Interviewer: The target is an ArsR family transcriptional regulator from the TACK group: MDLEDILSSSCRRKIIKYLAENGPTNIMQLILGIRGKYPQTNAELQILQKEDIILDQHTGRMRIIRLNKENPNTNLVLQALKLLNSGKNKNKLQK

The starting antibody Fv is: VH: EVQLLESGGGLVQPGGSLRLSCAASGFTISSYVMAWVRQAPGKGLEWVSLLYLNPSNAYYADSVKGRFTISRDNSKNTLFLQMNRLRVEDTAVYFCVRGSFESLFGLDLWGRGTLVTVSS VL: DIQMTQSPSTLSASVGDRVTMTCRASQTIYSFLAWYQQKPGKAPKLLIYQASSLQSGIPSRFSGSGSGTEFTLTISSLQPDDVATYYCQQNLDPYTFGLGTKVEIK

Predicted starting complex, target first:
């Protein structure tokens, strides 16, 4: 998938931003944090893992999700997402 | 408009404890990565602790792990650093800092710092 | 732990000179590098994030380049206001700072 396709999903954008802001995260905390549902979130995580944007690690009984910062494409995705959020953030500065 | 203001520094004996506060204004502290960075007199910068937006995700430099605790109170828009079992080597100016997604977690806002002196 | 090595430790130049300083990481940090300026008695200020992106409000005479393990901060024409100590910092695995490069006017 190219950069435009990776960022086309609202769920994938939420996952990426959440992991950038929260670091390595348990799967259940991630789902709650993005207000998602397990089946959709899990499907989107498999796509991001296939593209090497995230790491999905099982450590004992925990499932930990993190950004794959060793992949240069992760940096490109973060830069693109930052630009998308800059447009949205001006609407949240009213307070 | 947007600023961080540290307080709670002072003189303390080795083995003592001190709690630093950092009041944020102009932004909501729980929406950003927050950290503490220190600078010993005449020395360079040293990262101390990091708190992600999820308060369960806190990280510490090896030199302070087990002795320092980072936390925040969202209702007071305030970050804290609890420092226990202080050592002479902890003597430094302590900066409260913010990392935002907009700067891809470069430390884009710094307080003026508060001096902690650990001396007998 | 990722070690950050800055060189030179002190740099003297004339007003108007092109000034460069370097930062080396002990392992690849890709582009997860920031540069800070600190004047005596003041808090540091972010200059460059993600190796080459200029922070809002920073003069365009400042620029950053590099990736992987080698990074450069350049001041295209040194001004008296640029007398300061400059720190690099990786943010791949929380944070590690270099020891700084002190810039002086001859």
């Amino acid at each position: 998938m190219d950069l435009e396709d990776i960022l086309s999903s609202s769920c994938r954008r939420k996952i990426i931003k959440y992991l950038a802001e929260n670091g390595p995260t348990n799967i259940m905390q991630l789902i709650l944090g993005i207000r998602g549902k397990y089946p959709q979130t899990n499907a989107e995580l498999q796509i991001l893992q296939k593209e090497d944007i995230i790491l999905d690690q099982h450590t004992g009984r925990m499932r930990i999700i993190r950004l794959n910062k060793e992949n240069p494409n992760t940096n490109l995705v973060l830069q693109a997402l930052k630009l998308l959020n800059s447009g949205k953030n001006k609407n949240k500065l009213q307070k | 408009e947007v600023q961080l203001l540290e307080s709670g520094g002072g003189l303390v004996q080795p083995g003592g404890s001190l709690r630093l506060s950092c009041a944020a204004s102009g932004f909501t502290i729980s929406s950003y990565v927050m950290a503490w960075v220190r600078q010993a007199p005449g020395k360079g910068l040293e990262w101390v602790s990091l708190l992600y937006l999820n308060p369960s995700n806190a990280y510490y430099a090896d030199s302070v792990k087990g002795r320092f605790t980072i936390s925040r109170d969202n209702s007071k828009n305030t970050l804290f650093l609890q420092m226990n079992r202080l050592r002479v080597e902890d003597t430094a100016v302590y900066f409260c800092v913010r990392g935002s997604f907009e700067s891809l977690f470069g430390l884009d806002l710094w307080g003026r710092g508060t001096l902690v002196t650990v001396s007998s | 732990d990722i070690q950050m090595t800055q060189s030179p430790s002190t740099l003297s130049a004339s007003v108007g000179d092109r000034v460069t300083m370097t930062c080396r990481a002990s392992q690849t940090i890709y582009s997860f590098l920031a540069w800070y300026q600190q004047k005596p008695g003041k808090a540091p200020k972010l200059l460059i994030y993600q190796a080459s992106s200029l922070q809002s409000g920073i003069p365009s005479r400042f620029s950053g380049s590099g990736s992987g393990t080698e990074f450069t901060l350049t001041i295209s024409s040194l001004q008296p206001d640029d007398v300061a100590t400059y720190y690099c910092q990786q943010n791949l695995d929380p944070y590690t700072f270099g020891l700084g490069t002190k810039v002086e006017i001859k």

Designer: All structures and binding effects here are predictions from evaluating modelled interfaces, not measurements.

Interviewer: Numbering each chain sequentially, the first trial is VH F105S. What happens when this ring, which rests on target A20 and E21, becomes serine?

Designer: The swap is expected to reduce affinity sharply. No reliable binding pose emerges, perhaps because a small polar group leaves a hydrophobic gap.

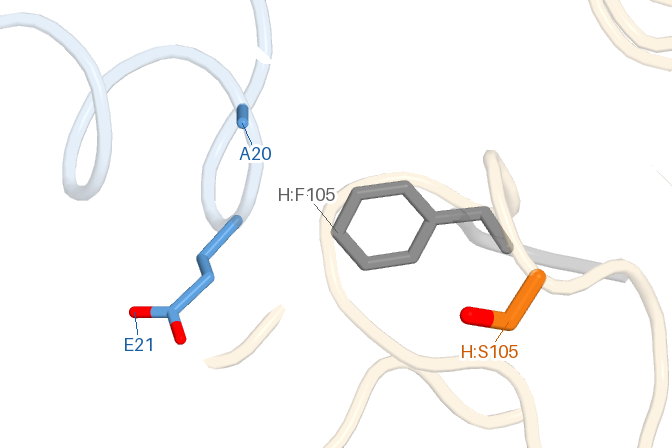
VH F105S overlaid on the earlier pose by target A20 and E21, with the old side chain gray, the new orange and target residues blue. The close-ups each come from a single predicted structure, whose polar contacts are dashed; only those that persist from model to model count as bonds in the text.

Interviewer: VH Y52 lies against target E21, N22 and G23. What about Y52G?

Designer: The modelled interaction gets much weaker, with no dependable pose. Glycine removes the packing surface and may loosen the loop.

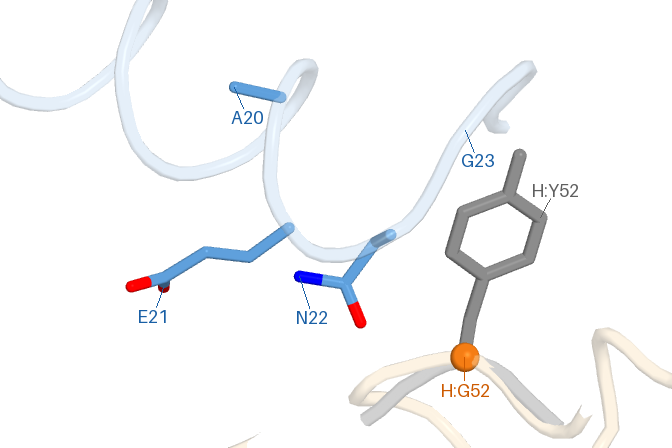
VH Y52G overlaid on the earlier pose, near target E21, N22 and G23.

Interviewer: And VH Y52E, at the same spot?

Designer: It is far less likely to bind, by the model, and cannot be placed reliably. Glutamate lacks the ring and may repel target E21.

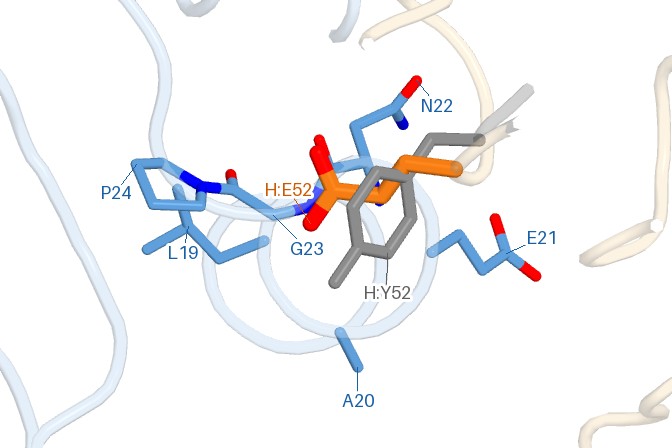
VH Y52E overlaid on the earlier pose, near target E21 through P24.

Interviewer: VL F32 touches target K69. How does F32Q fare?

Designer: It is predicted to diminish binding, and the pose is uncertain. Glutamine probably supports the lysine's hydrocarbon stem less well than a ring.

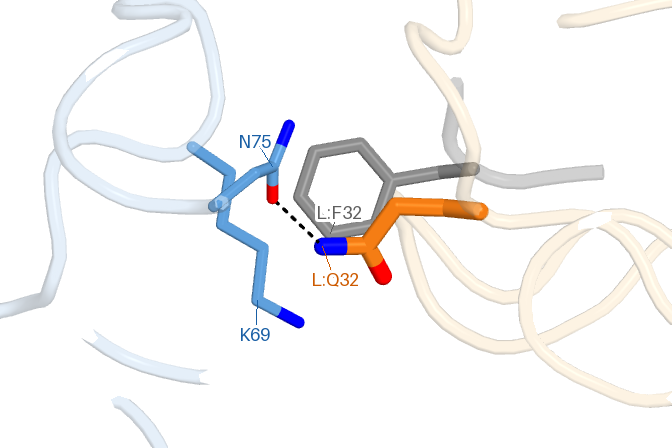
VL F32Q with target K69 and N75.

Interviewer: What if VH F105I replaces the ring over target A20 and E21?

Designer: That is computed to be highly unfavorable, with no trustworthy pose. Hydrophobicity alone seems insufficient, as branched isoleucine cannot copy a flat ring.

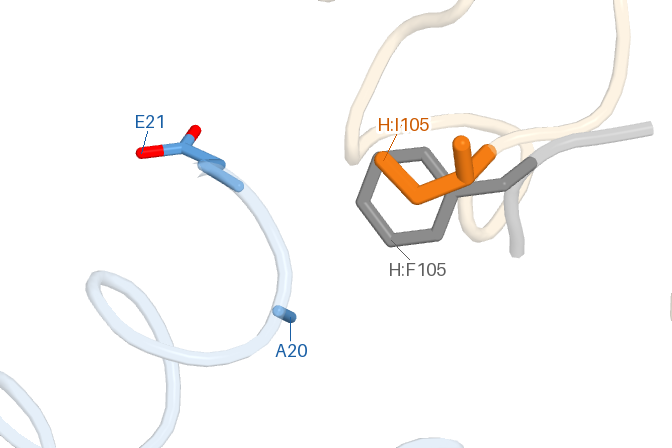
VH F105I with target A20 and E21.

Interviewer: VL F32Y adds a hydroxyl to the ring beside target K69. What follows?

Designer: It is expected to enhance affinity, so this becomes the template, the running best on which swaps are made. Tyrosine keeps target K69 and also touches N75, whose amide may suit its polar tip.

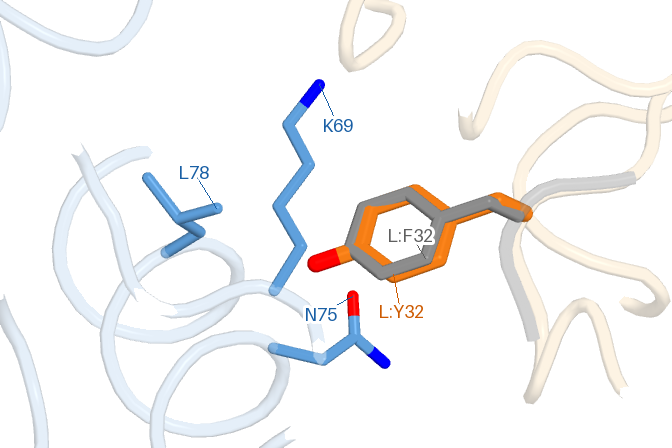
VL F32Y with target K69, N75 and L78.

Interviewer: VH L104 sits against target L78, Q79 and K82. What does L104D do?

Designer: Predicted binding diminishes greatly, and no clear pose remains. A short, charged group is probably costly to bury against this partly greasy helix face.

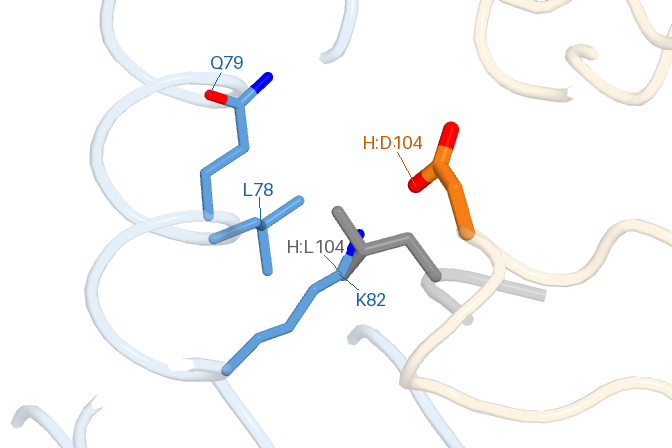
VH L104D with target L78, Q79 and K82.

Interviewer: VH L53 touches target E21, and their backbones share a hydrogen bond. What about L53K?

Designer: The modelled interaction gets stronger, and the swap joins the template. Lysine preserves both contacts and adds a salt bridge to target E21, the likely source of the gain.

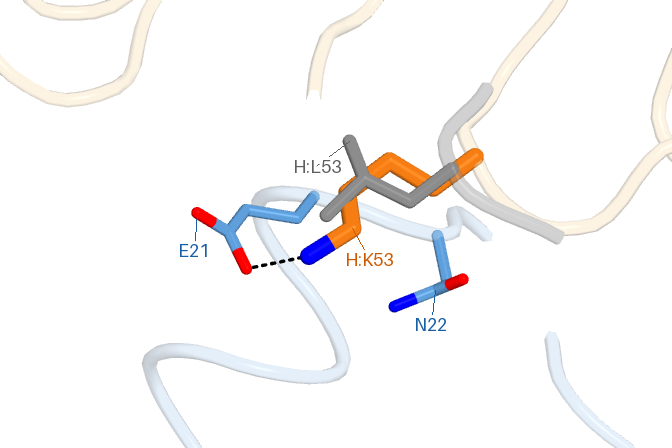
VH L53K with target E21 and N22.

Interviewer: VH F105Y puts a hydroxyl on the ring at target A20 and E21. The result?

Designer: Expected affinity falls steeply. Without a reliable pose the cause is uncertain, but the hydroxyl may lack room or a hydrogen-bond partner.

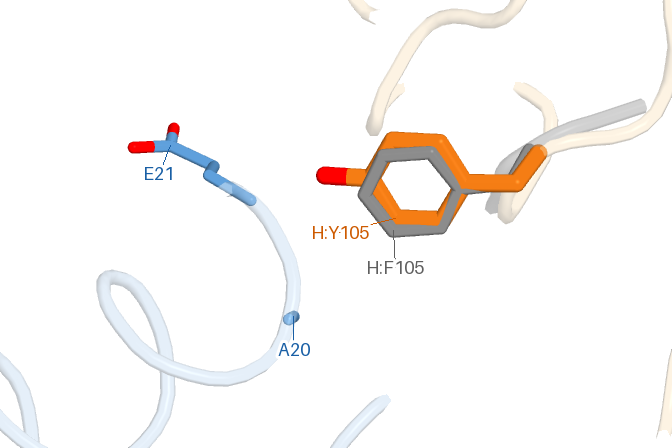
VH F105Y with target A20 and E21.

Interviewer: VL L92 leans on target K69. How does L92K compare?

Designer: It is predicted to boost binding greatly and enters the template. Lysine still touches target K69 and forms a salt bridge with E70, which probably drives the gain. Elsewhere, VH F101 reaches target E21, while target N75 gains packing from VL Y30 and a hydrogen bond from the VL S31 backbone.

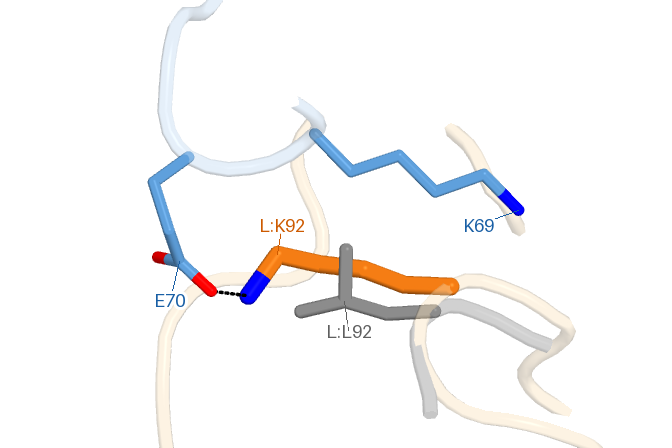
VL L92K with target K69 and E70.

Interviewer: In this template, VL Q50 hydrogen-bonds to target N75 and Q79. What about Q50Y?

Designer: The swap is computed to be strongly unfavorable. Tyrosine touches both residues but bonds to neither. VL Y32 gains a hydrogen bond to target N75, while VL Y30 and S31 lose their hold on it. Packing apparently cannot replace the amide's bonds.

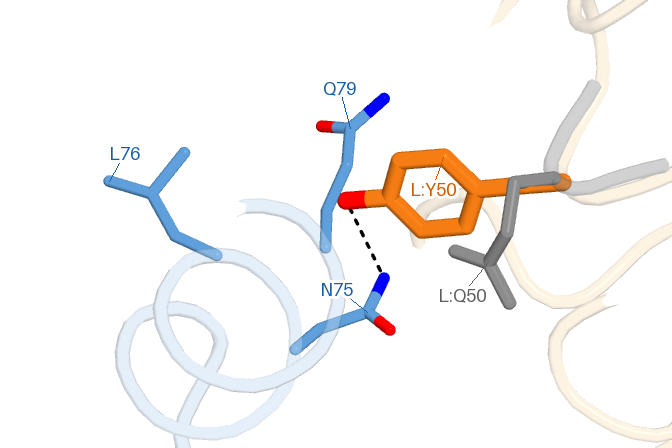
VL Q50Y with target N75, L76 and Q79.

Interviewer: VL Y32 now contacts target K69, N75 and L78. What does Y32Q do?

Designer: The design is less likely to bind, by the model. Glutamine keeps only target N75, suggesting the ring is needed to span the patch. VL Y30 and S31 also lose target N75, and VH F101 loses target N85.

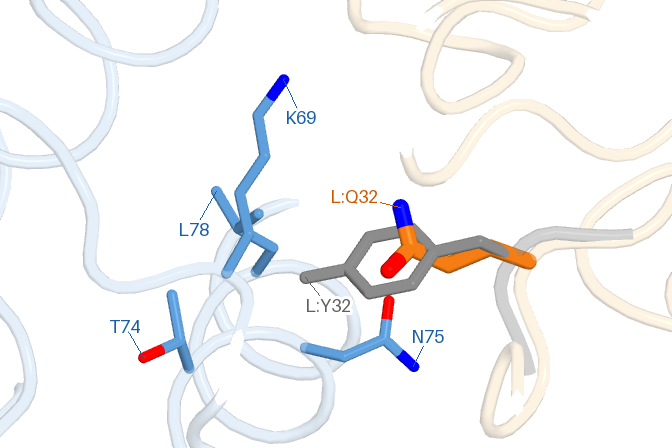
VL Y32Q with target K69, N75 and L78.

Interviewer: VH Y52 now rests on target N22 and G23. And Y52F?

Designer: Predicted binding is essentially unchanged, and the template keeps tyrosine. Phenylalanine makes the same contacts, so the hydroxyl appears dispensable.

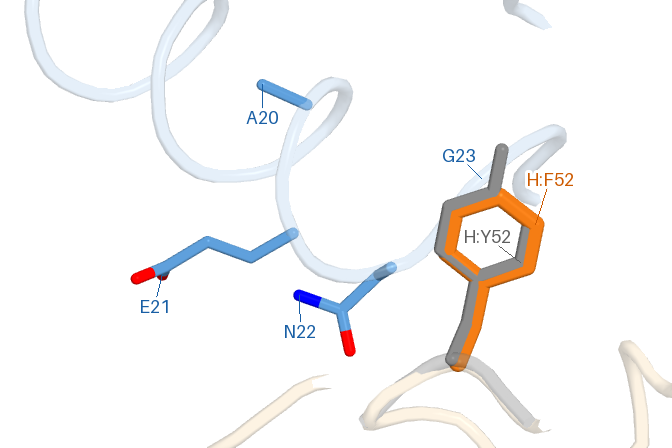
VH Y52F with target N22 and G23.

Interviewer: VH F101 touches target K17, A20, E21, L81, K82 and N85. How does F101L fare?

Designer: It is expected to reduce affinity. Leucine retains only target K17, L81 and K82, and VL Y30 loses target N75. The smaller side chain probably fills the space between the helices less fully.

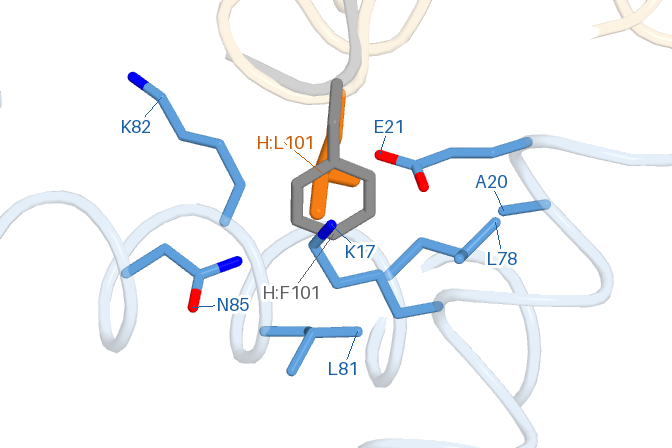
VH F101L with target K17, A20, E21, L81, K82 and N85.

Interviewer: And VH F101I, in that same space?

Designer: The modelled interaction becomes far weaker. Isoleucine reaches only target L81, perhaps because it branches so near the backbone. VL K92 gains a backbone hydrogen bond to target K69, but VH K53 comes close to the like-charged target K17. VL Y30 and S31 lose target N75, and VL Q50 stops packing against target Q79.

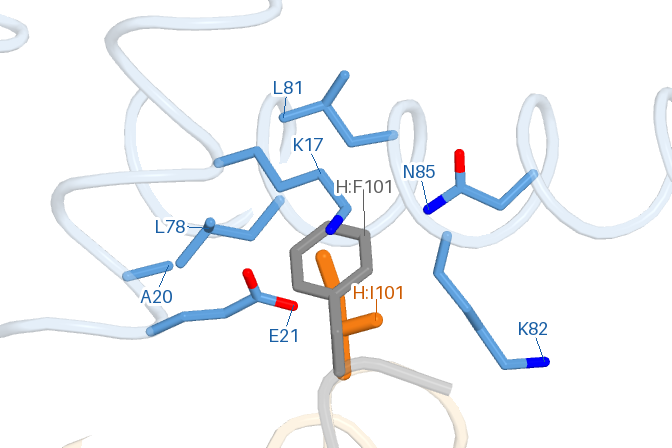
VH F101I with target K17, A20, E21, L81, K82 and N85.

Interviewer: VL Q50L replaces the amide bonded to target N75 and Q79. What happens?

Designer: It is predicted to diminish binding severely, leaving no credible pose. Leucine is similar in size but cannot make those hydrogen bonds, which likely explains the loss.

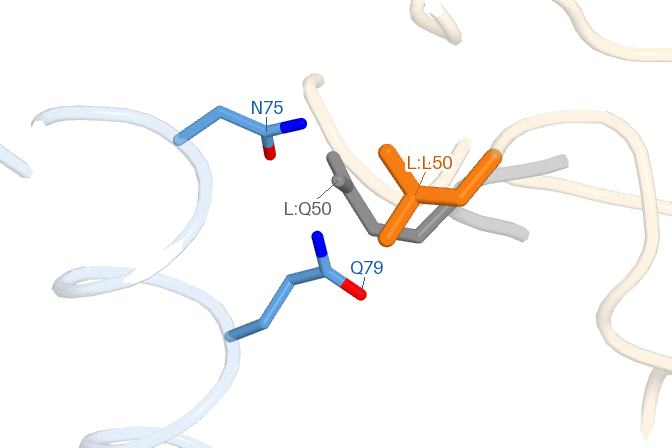
VL Q50L with target N75 and Q79.

Interviewer: What about VL Y32N, where the ring covers target K69, N75 and L78?

Designer: That is computed to be unfavorable. Asparagine hydrogen-bonds to target N75 but gives up the packing, and the same VL Y30, VL S31 and VH F101 contacts disappear as with glutamine. The new bond seems too little compensation.

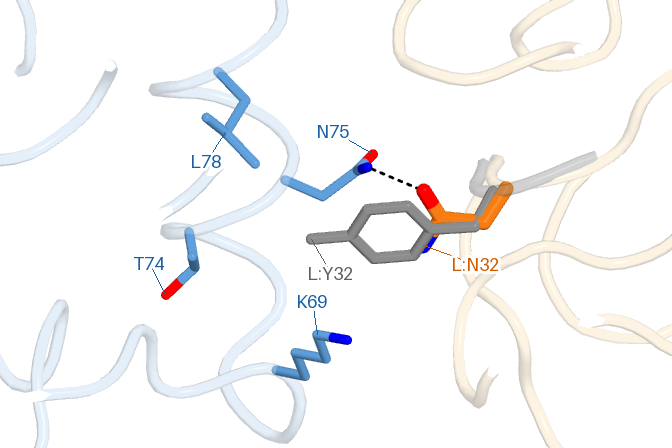
VL Y32N with target K69, N75 and L78.

Interviewer: And VL Y32F, restoring the original ring on that patch?

Designer: Expected affinity drops. Phenylalanine touches the same residues, so its own contacts don't explain this. The VL S31 backbone does lose its bond to target N75, so the hydroxyl may help position the loop.

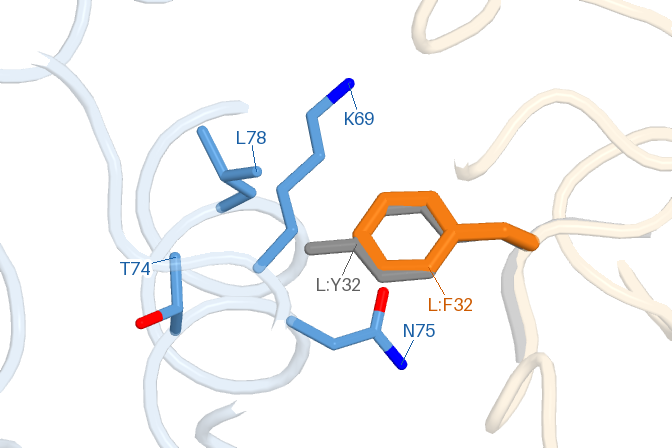
VL Y32F with target K69, N75 and L78.

Interviewer: Which design is best overall?

Designer: The one carrying VH L53K + VL F32Y + VL L92K, predicted to bind far more strongly than the start: VH: EVQLLESGGGLVQPGGSLRLSCAASGFTISSYVMAWVRQAPGKGLEWVSLLYKNPSNAYYADSVKGRFTISRDNSKNTLFLQMNRLRVEDTAVYFCVRGSFESLFGLDLWGRGTLVTVSS VL: DIQMTQSPSTLSASVGDRVTMTCRASQTIYSYLAWYQQKPGKAPKLLIYQASSLQSGIPSRFSGSGSGTEFTLTISSLQPDDVATYYCQQNKDPYTFGLGTKVEIK

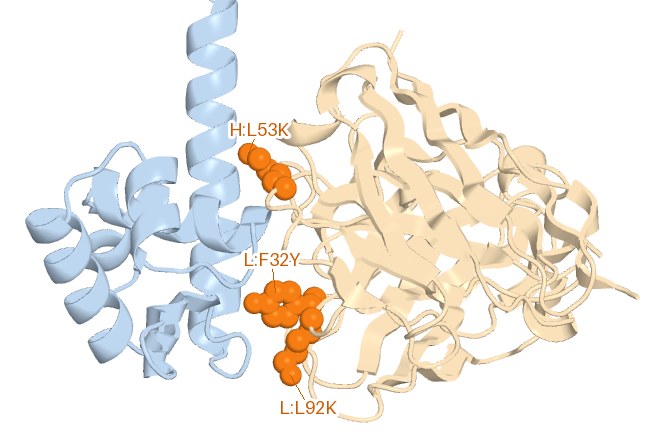
The final complex, with the target pale blue, the binder pale orange and the changed side chains as orange spheres.

Interviewer: What does this target want from a binder?

Designer: The predictions favor a hydrophobic center with positive charges on either side. Phenylalanine at VH 101 spans the target helices bearing A20 and L81, phenylalanine at VH 105 covers target A20 and E21, and leucine at VH 104 meets target L78. Lysines at VH 53 and VL 92 pair with target E21 and E70.

They also favor tyrosine at VL 32 across target K69, N75 and L78, and glutamine at VL 50 bonding to target N75 and Q79. VH 52 accepts either tyrosine or phenylalanine against target N22 and G23.

By the model, avoid trading these rings for small, polar or aliphatic side chains, placing acids at VH 52 or 104, adding a hydroxyl at VH 105, or replacing the VL 50 amide with a group that only packs.